# Side-chain replacements in a nanobody against a Bacillales group-specific protein

The target is a group-specific protein from Bacillales.

Target sequence: MQNEEMDNIKIQIQKVMDLVYEKKNQREHKFLDTLLDKLKELSETVNTNSNIDELRKDSKLKGALRAYFDTNLVESYDEPLVIELDKLEVMLQQKTN

Starting nanobody, numbered sequentially rather than by an antibody scheme: QVQLVESGGGMVQPGGSLRLSCAASGFTFRIFGMSWVRRAPGKGPEWVSVIEGGRGRASYADSVEGRFTISRDNAKNTLYLQMNSLKPEDTALYYCARNKNPSPTELDYWGQGTQVTVSS

Predicted complex (target, then binder):
């Protein structure tokens, strides 16, 4: 279960990174650079750490979707980057129930 | 697929209160910003309030600030507008609308509206 969840997180990180690269090809923005750096750092953490609970405690992506909404980059709330970043943030939420 | 259905309108005397509701379906409600827009008799649409997705910051038109409160219940897919200290000039058809993006002026889906009438 934890190994499967970790594999799913790895896949989702790559999906989001691909979408960030696509957006960067269209627009330059400091937010995209920052988000990409956070995603790369998270990817390295996931590759070297098998404890999902520790990953969730210190996720550096907390609030990333909220910050994206404060930019002028959002074309639509249902664009691919919004959808997949939301999914990743949900996967990284601390399980309280 | 996207549906927005307003309710809670009615007739009320000046100084009264009403609470409008908007039932949303067909999209991931919690992500989208949502707005209330009103149309008074003989006038064009007037933006009233917007609430951002998630925990949502709210913004209001000057004419309603301090009297109206926008809120949302993401678990129930429902948007609300609490209207206090109502005035005759608040008489209008009130629409629930979905924001396309974080801009408060880009609205992509609308309900049919609910009538609010403030009169003696």
């Amino acid at each position: 279960m934890q190994n499967e969840e970790m594999d799913n997180i790895k896949i989702q990180i790559q999906k989001v990174m691909d979408l960030v690269y696509e957006k960067k090809n269209q627009r330059e923005h400091k937010f995209l650079d920052t988000l990409l750096d956070k995603l790369k750092e998270l990817s390295e953490t996931v590759n070297t750490n098998s404890n999902i609970d520790e990953l969730r405690k210190d996720s550096k992506l907390k609030g990333a979707l909220r910050a994206y909404f404060d930019t002028n980059l959002v074309e639509s709330y249902d664009e691919p980057l919004v959808i997949e970043l939301d999914k990743l943030e949900v996967m990284l939420q601390q399980k309280t129930n | 697929q996207v549906q927005l259905v307003e309710s809670g309108g009615g007739m009320v005397q000046p100084g009264g209160s009403l609470r409008l509701s908007c039932a949303a379906s067909g999209f991931t409600f919690r992500i989208f910003g949502m707005s209330w827009v009103r149309r008074a008799p003989g006038k064009g649409p007037e933006w009233v309030s917007v609430i951002e997705g998630g925990r949502g910051r709210a913004s209001y038109a000057d004419s309603v600030e301090g009297r109206f409160t926008i809120s949302r219940d993401n678990a129930k897919n429902t948007l609300y507008l609490q209207m206090n200290s109502l005035k005759p000039e608040d008489t209008a058809l009130y629409y629930c609308a979905r924001n396309k993006n974080p801009s408060p002026t880009e609205l992509d889906y609308w309900g049919q509206g609910t009538q609010v009438t403030v009169s003696s």

All structures and binding outcomes described here are computed predictions, not measurements.

## 1. G33A

Binder G33, in CDR1, has no side chain and only grazes Y77 in a loop of the target. In mutant G33A, predicted target binding is enhanced.

The new methyl group rests against Y77, and elsewhere binder R98 gains a salt bridge to target D78. Alanine probably fills a small gap beside the aromatic ring, and it may also steady CDR1, being less flexible than glycine. This mutant becomes the incumbent, the design on which further replacements are made.

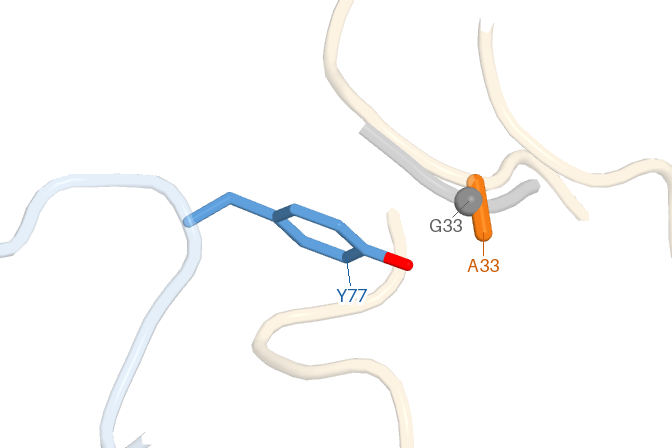
G33A beside target Y77, with the old side chain in gray, the new one in orange and the target in blue. Each close-up shows one of several predicted models, with close polar atoms joined by dashes; the text follows the consensus of the predictions, so the two can differ.

## 2. R30L

Binder R30, also in CDR1, forms a salt bridge with D86 on a target helix. For R30L, the model expects binding to fall sharply.

No reliable binding pose emerges, so the leucine's contacts are unknown. A hydrocarbon side chain cannot pair with a carboxylate, which makes the missing charge a likely cause. The incumbent keeps R30.

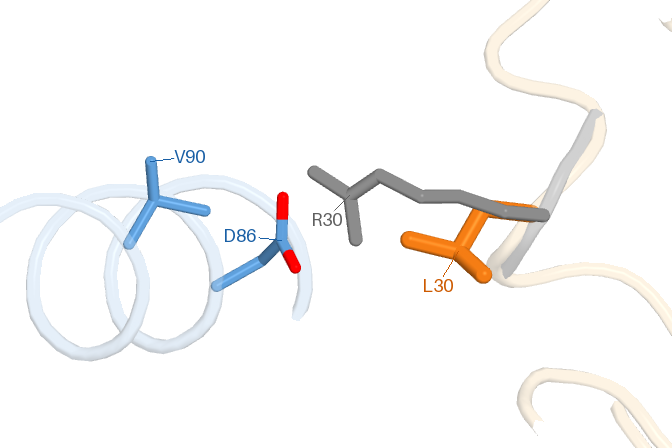
R30L laid onto the incumbent's pose, near target D86 and V90.

## 3. R30Q

Glutamine is polar but neutral, and here it replaces the same binder arginine that pairs with target D86. The computed call on R30Q: far worse.

Again the nanobody cannot be placed with confidence. Glutamine can donate hydrogen bonds, so polarity alone seems insufficient, and the position may need arginine's charge, its reach or both. The incumbent stands.

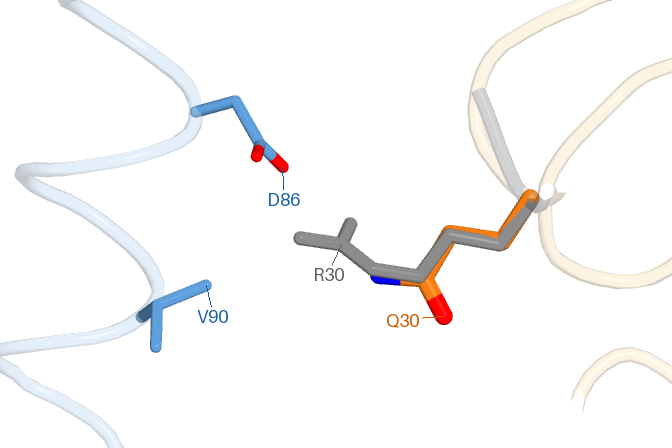
R30Q superimposed on the incumbent's pose, with target D86 and V90.

## 4. N101Y

In CDR3, binder N101 makes a hydrogen bond to the backbone of target loop residue E75. Note on N101Y: predicted binding goes down steeply.

The modelled complex is too uncertain to interpret. A short amide suits a close approach to a backbone, and tyrosine's ring probably carries its polar tip too far out to do the same job. N101 stays.

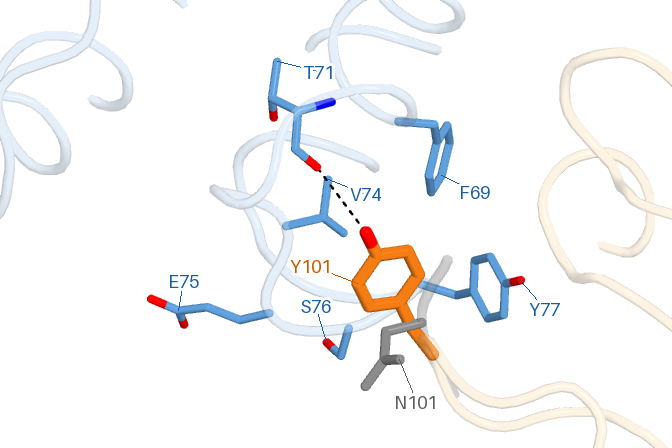
N101Y among target F69, T71, V74, E75, S76 and Y77.

## 5. P102L

Binder P102, in CDR3, nestles against target F69, V74 and Y77, a largely hydrophobic patch where helix and loop meet. In mutant P102L, predicted target binding is greatly diminished.

This mutant has no dependable pose. Leucine is hydrophobic too, which suggests that proline supplies something more, perhaps a compact shape or the backbone restraint imposed by its ring. The replacement is dropped.

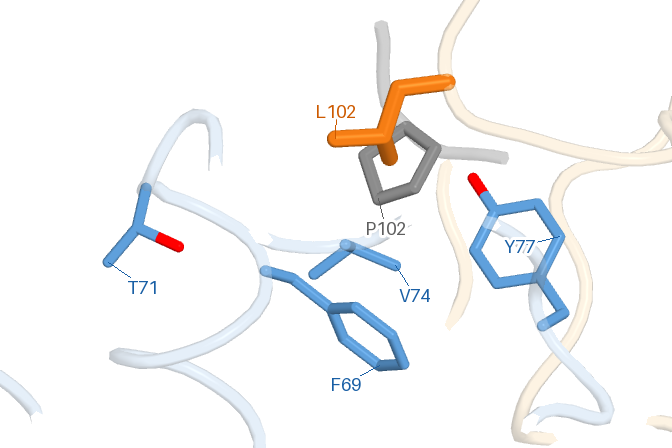
P102L with target F69, T71, V74 and Y77.

## 6. P102I

Isoleucine, which branches close to the backbone, now replaces the binder proline lying against target F69, V74 and Y77. For P102I, the model expects binding to fall a long way.

No arrangement of the complex can be trusted. Moving the branch point evidently offers no remedy, possibly because neither leucine nor isoleucine reproduces the turn that proline sets. The incumbent retains P102.

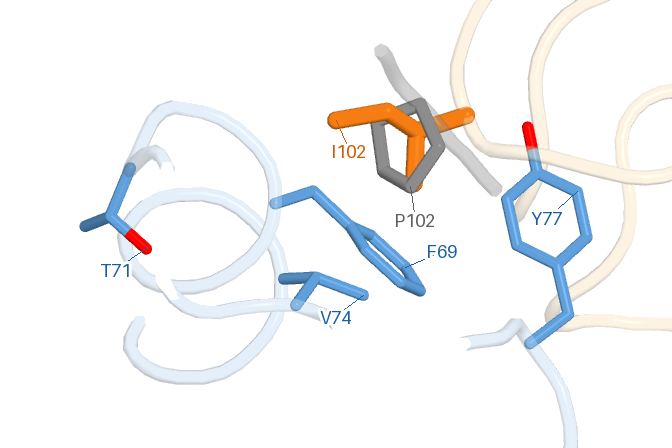
P102I with target F69, T71, V74 and Y77.

## 7. A33V

The incumbent's A33 leans on target Y77, and valine enlarges it by two methyl groups. The computed call on A33V: worse.

Valine still meets Y77, binder I31 gains contact with target V82, and binder R57 is no longer near the like-charged target R66. These changes do not explain the decline. Since alanine outperforms both glycine and valine, there may be comfortable room for only a methyl group. A33 remains.

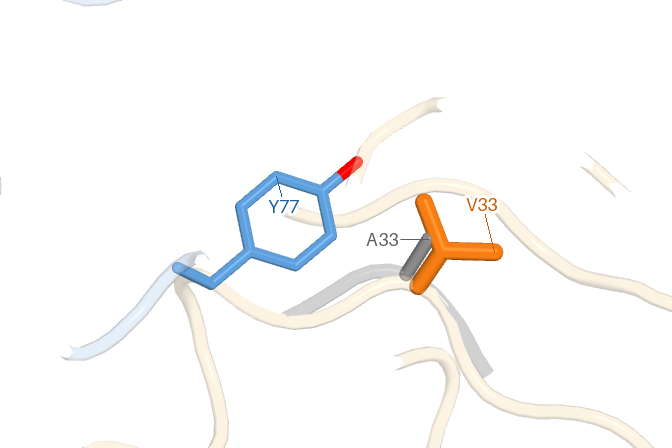
A33V next to target Y77.

## 8. G54L

Binder G54, in CDR2, makes no lasting contact with the target. Note on G54L: predicted binding goes up.

Leucine lies against the target's helical residues L65, R66 and F69. Binder R55 gains a salt bridge to target D70, and binder K100 a backbone hydrogen bond to target S76. Meanwhile target R66 loses both its salt bridge with binder E52 and its unfavorable closeness to binder R57. The likely benefit is burial of nonpolar surface, including the hydrocarbon stem of R66. The new incumbent carries G33A+G54L.

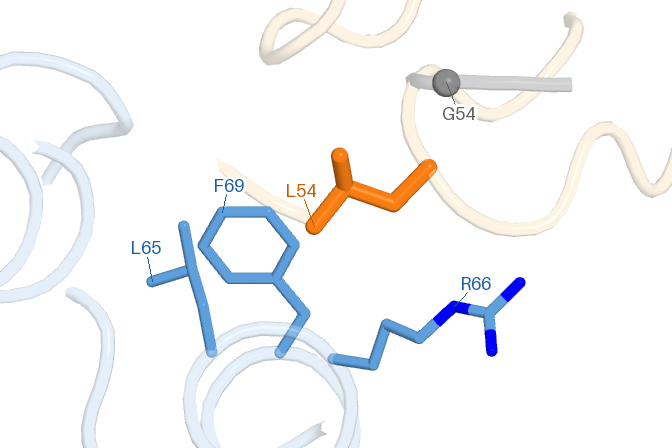
G54L alongside target L65, R66 and F69.

## 9. N99L

Binder N99, in CDR3, has only glancing contact with target Y77. In mutant N99L, predicted target binding is diminished.

Leucine engages Y77 no better. Its binder neighbors suffer, however: R98 loses the salt bridge to target D78, and K100 loses its packing and backbone hydrogen bond with target S76. Asparagine may therefore help shape CDR3 while contributing little direct contact. The incumbent is unchanged.

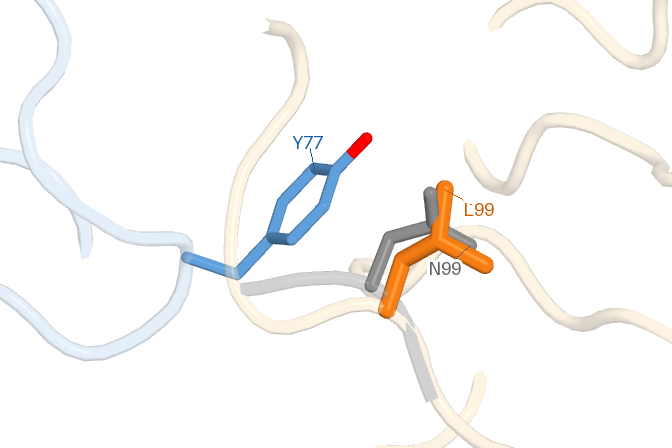
N99L near target Y77.

## 10. R55Y

In the incumbent, CDR2 residue R55 forms a salt bridge with D70 on a target helix. For R55Y, the model expects binding to hold about level.

Tyrosine gives up that bridge and settles against target R66, while the backbone hydrogen bond from binder K100 to target S76 disappears. Aromatic rings pack well on arginine, so the new contact plausibly offsets the losses. With no clear gain, the incumbent keeps R55.

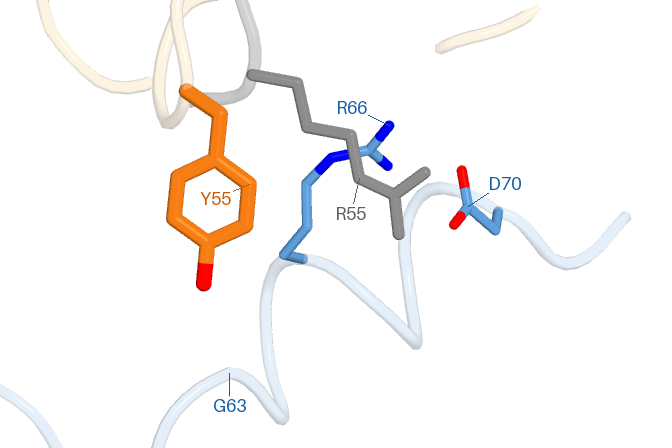
R55Y with target G63, R66 and D70.

## 11. F32I+S103R

Binder F32, in CDR1, rests on target Y77 and D78, while binder S103, in CDR3, has no consistent partner on the target. The computed call on F32I+S103R: better.

I32 keeps only the Y77 contact, and R103 hydrogen-bonds to the backbone of target V74. Binder A33 gains a backbone hydrogen bond to target Y77, binder N101 now touches V74, and binder I31 shifts from Y77 to target L65. Binder K100 loses its backbone hydrogen bond to target S76.

The smaller isoleucine may let CDR1 settle closer, and arginine can reach farther than serine, but neither replacement is tested alone. Both join the incumbent, now G33A+G54L+F32I+S103R.

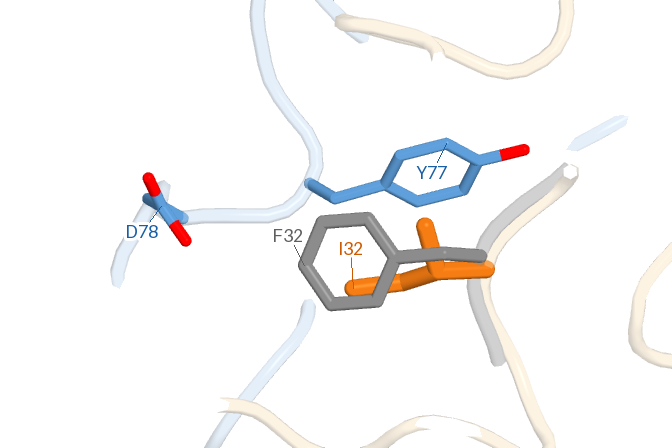
F32I beside target Y77 and D78.

## 12. R30H+N101E

Binder R30 pairs with target D86, and binder N101 touches target V74 while bonding to the backbone of target E75. Note on R30H+N101E: predicted binding goes far down.

The prediction yields no trustworthy pose. Histidine is shorter than arginine and mostly neutral, and glutamate brings negative charge toward an already acidic target loop. Either or both could be responsible, and neither is carried forward.

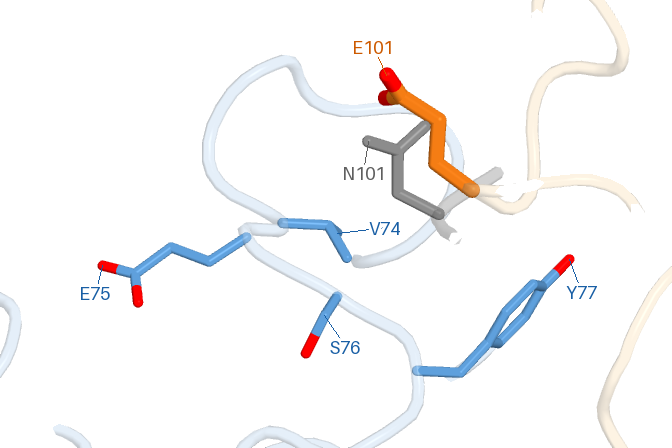
N101E with target V74, E75, S76 and Y77.

## 13. P102M

Binder P102 still sits against target F69, V74 and Y77, and methionine offers an unbranched, flexible alternative. In mutant P102M, predicted target binding is strongly diminished.

Methionine reaches F69 and Y77 but not V74. Binder N101 and R103 also lose their contacts with V74, and binder A33 loses its backbone hydrogen bond to Y77. Together with the leucine and isoleucine results, this suggests that proline holds CDR3 in a shape on which nearby contacts depend. P102 stays.

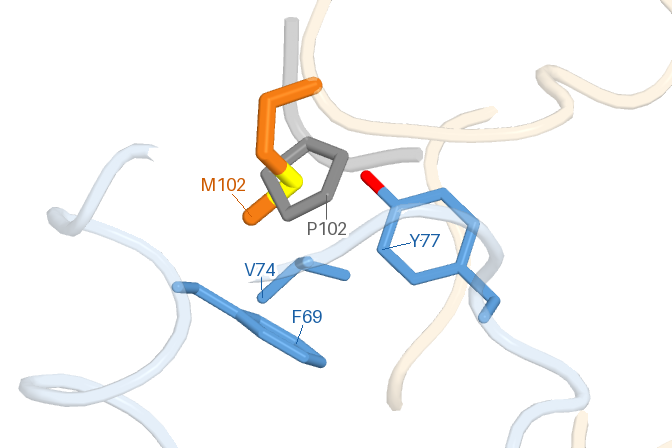
P102M among target F69, V74 and Y77.

## 14. R30Y

Tyrosine, long and tipped with a hydroxyl, replaces the binder arginine that bridges to target D86. For R30Y, the model expects binding to fall markedly.

Y30 does form a hydrogen bond with D86, but binder I31 loses its packing against that residue. A neutral hydrogen bond appears to be a poor substitute for a charge pair, in line with every other replacement at position 30. The incumbent stands.

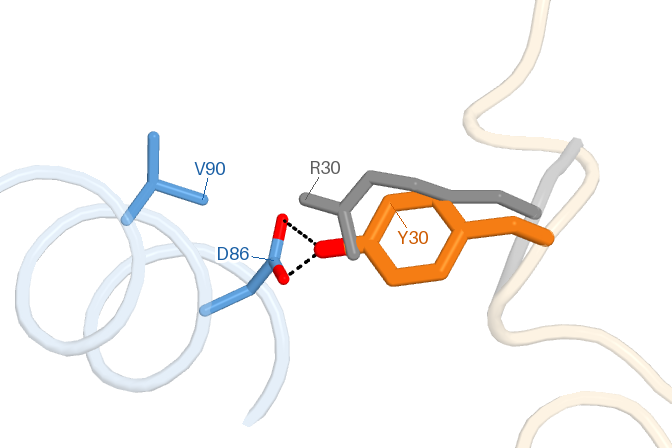
R30Y near target D86 and V90.

## 15. L54M

Binder L54 covers target L65, R66 and F69. The computed call on L54M: no real difference.

Methionine contacts the same residues. This helical surface seems to reward a medium-sized hydrophobic side chain over glycine without being particular about its shape. The incumbent keeps leucine.

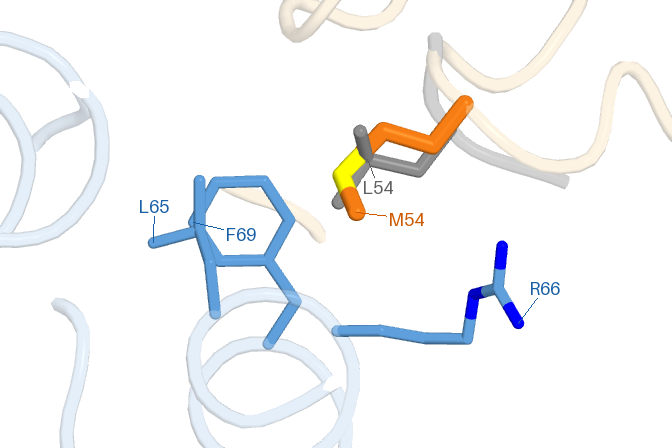
L54M alongside target L65, R66 and F69.

## 16. R55N+K100A

Binder R55 now bridges to target D70 and lies against target R66 despite their like charges. Binder K100, in CDR3, rests on target S76 and shares a backbone-to-backbone hydrogen bond with target Y77. Note on R55N+K100A: predicted binding goes down.

N55 only brushes R66. A100 keeps the backbone bond, which needs no side chain, but loses S76, and binder N101 lets go of target V74 and E75. The shorter side chains probably sacrifice useful contact, though their shares of the loss cannot be separated. Neither is kept.

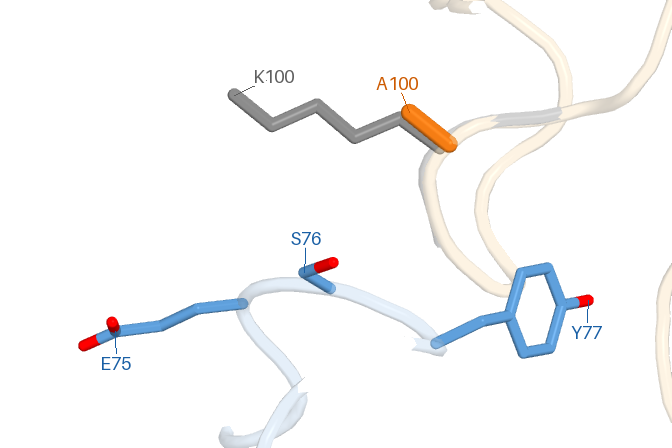
K100A with target E75, S76 and Y77.

## 17. L54G+P102I

Binder L54 contacts target L65, R66 and F69, while binder P102 meets target F69, V74 and Y77. In mutant L54G+P102I, predicted target binding is severely diminished.

No credible pose is found. Glycine at 54 and isoleucine at 102 each fare poorly in earlier comparisons, so lost helix packing and a disturbed CDR3 may both contribute. The incumbent is retained.

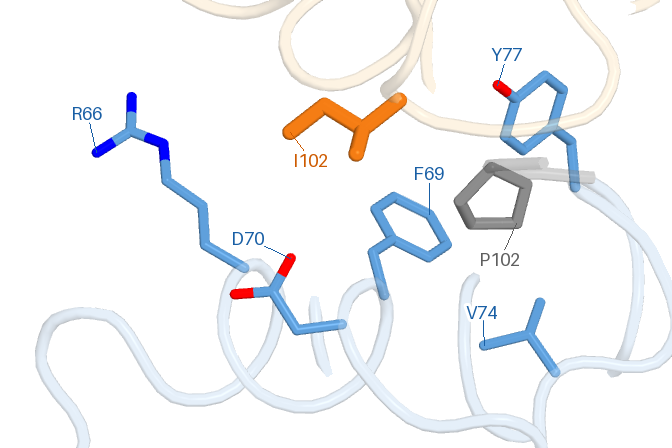
P102I with target R66, F69, D70, V74 and Y77.

## What this target wants from a binder

The best design overall is mutant 11, which carries F32I+G33A+G54L+S103R. It is predicted to bind far better than the starting nanobody, and its interface is modelled with confidence.

Its sequence: QVQLVESGGGMVQPGGSLRLSCAASGFTFRIIAMSWVRRAPGKGPEWVSVIEGLRGRASYADSVEGRFTISRDNAKNTLYLQMNSLKPEDTALYYCARNKNPRPTELDYWGQGTQVTVSS

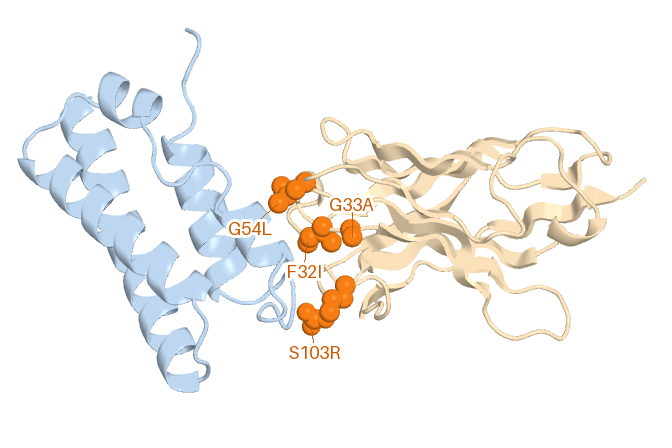
The whole final complex, with the target in pale blue, the binder in pale orange and the side chains that differ from the start as orange spheres.

The predictions favor a binder that meets the target's aspartates with positive charge. Binder R30 pairs with target D86, R98 with target D78, and R55 with target D70. Position 30 accepts none of the alternatives tried, whereas position 55 does about as well with a tyrosine against target R66.

They also favor well-fitted nonpolar side chains around target L65, F69, V74 and Y77. On the binder, that means proline at 102, alanine at 33 and leucine or methionine at 54, with I31 and I32 adding packing.

Along the target loop from V74 to Y77, the favored pattern is hydrogen bonding to the backbone, supplied by binder K100, N101 and R103. The evidence supports R103 and I32 only as a pair.

The binder replacements to avoid, according to the predictions, are those that remove the charge at 30, exchange P102 for a larger hydrophobic residue, put valine at 33 or glycine at 33 or 54, or shorten 55 and 100 together. Tyrosine at 101 is also disfavored, as glutamate may be. So is leucine at 99, where a residue that hardly meets the target appears to position those that do.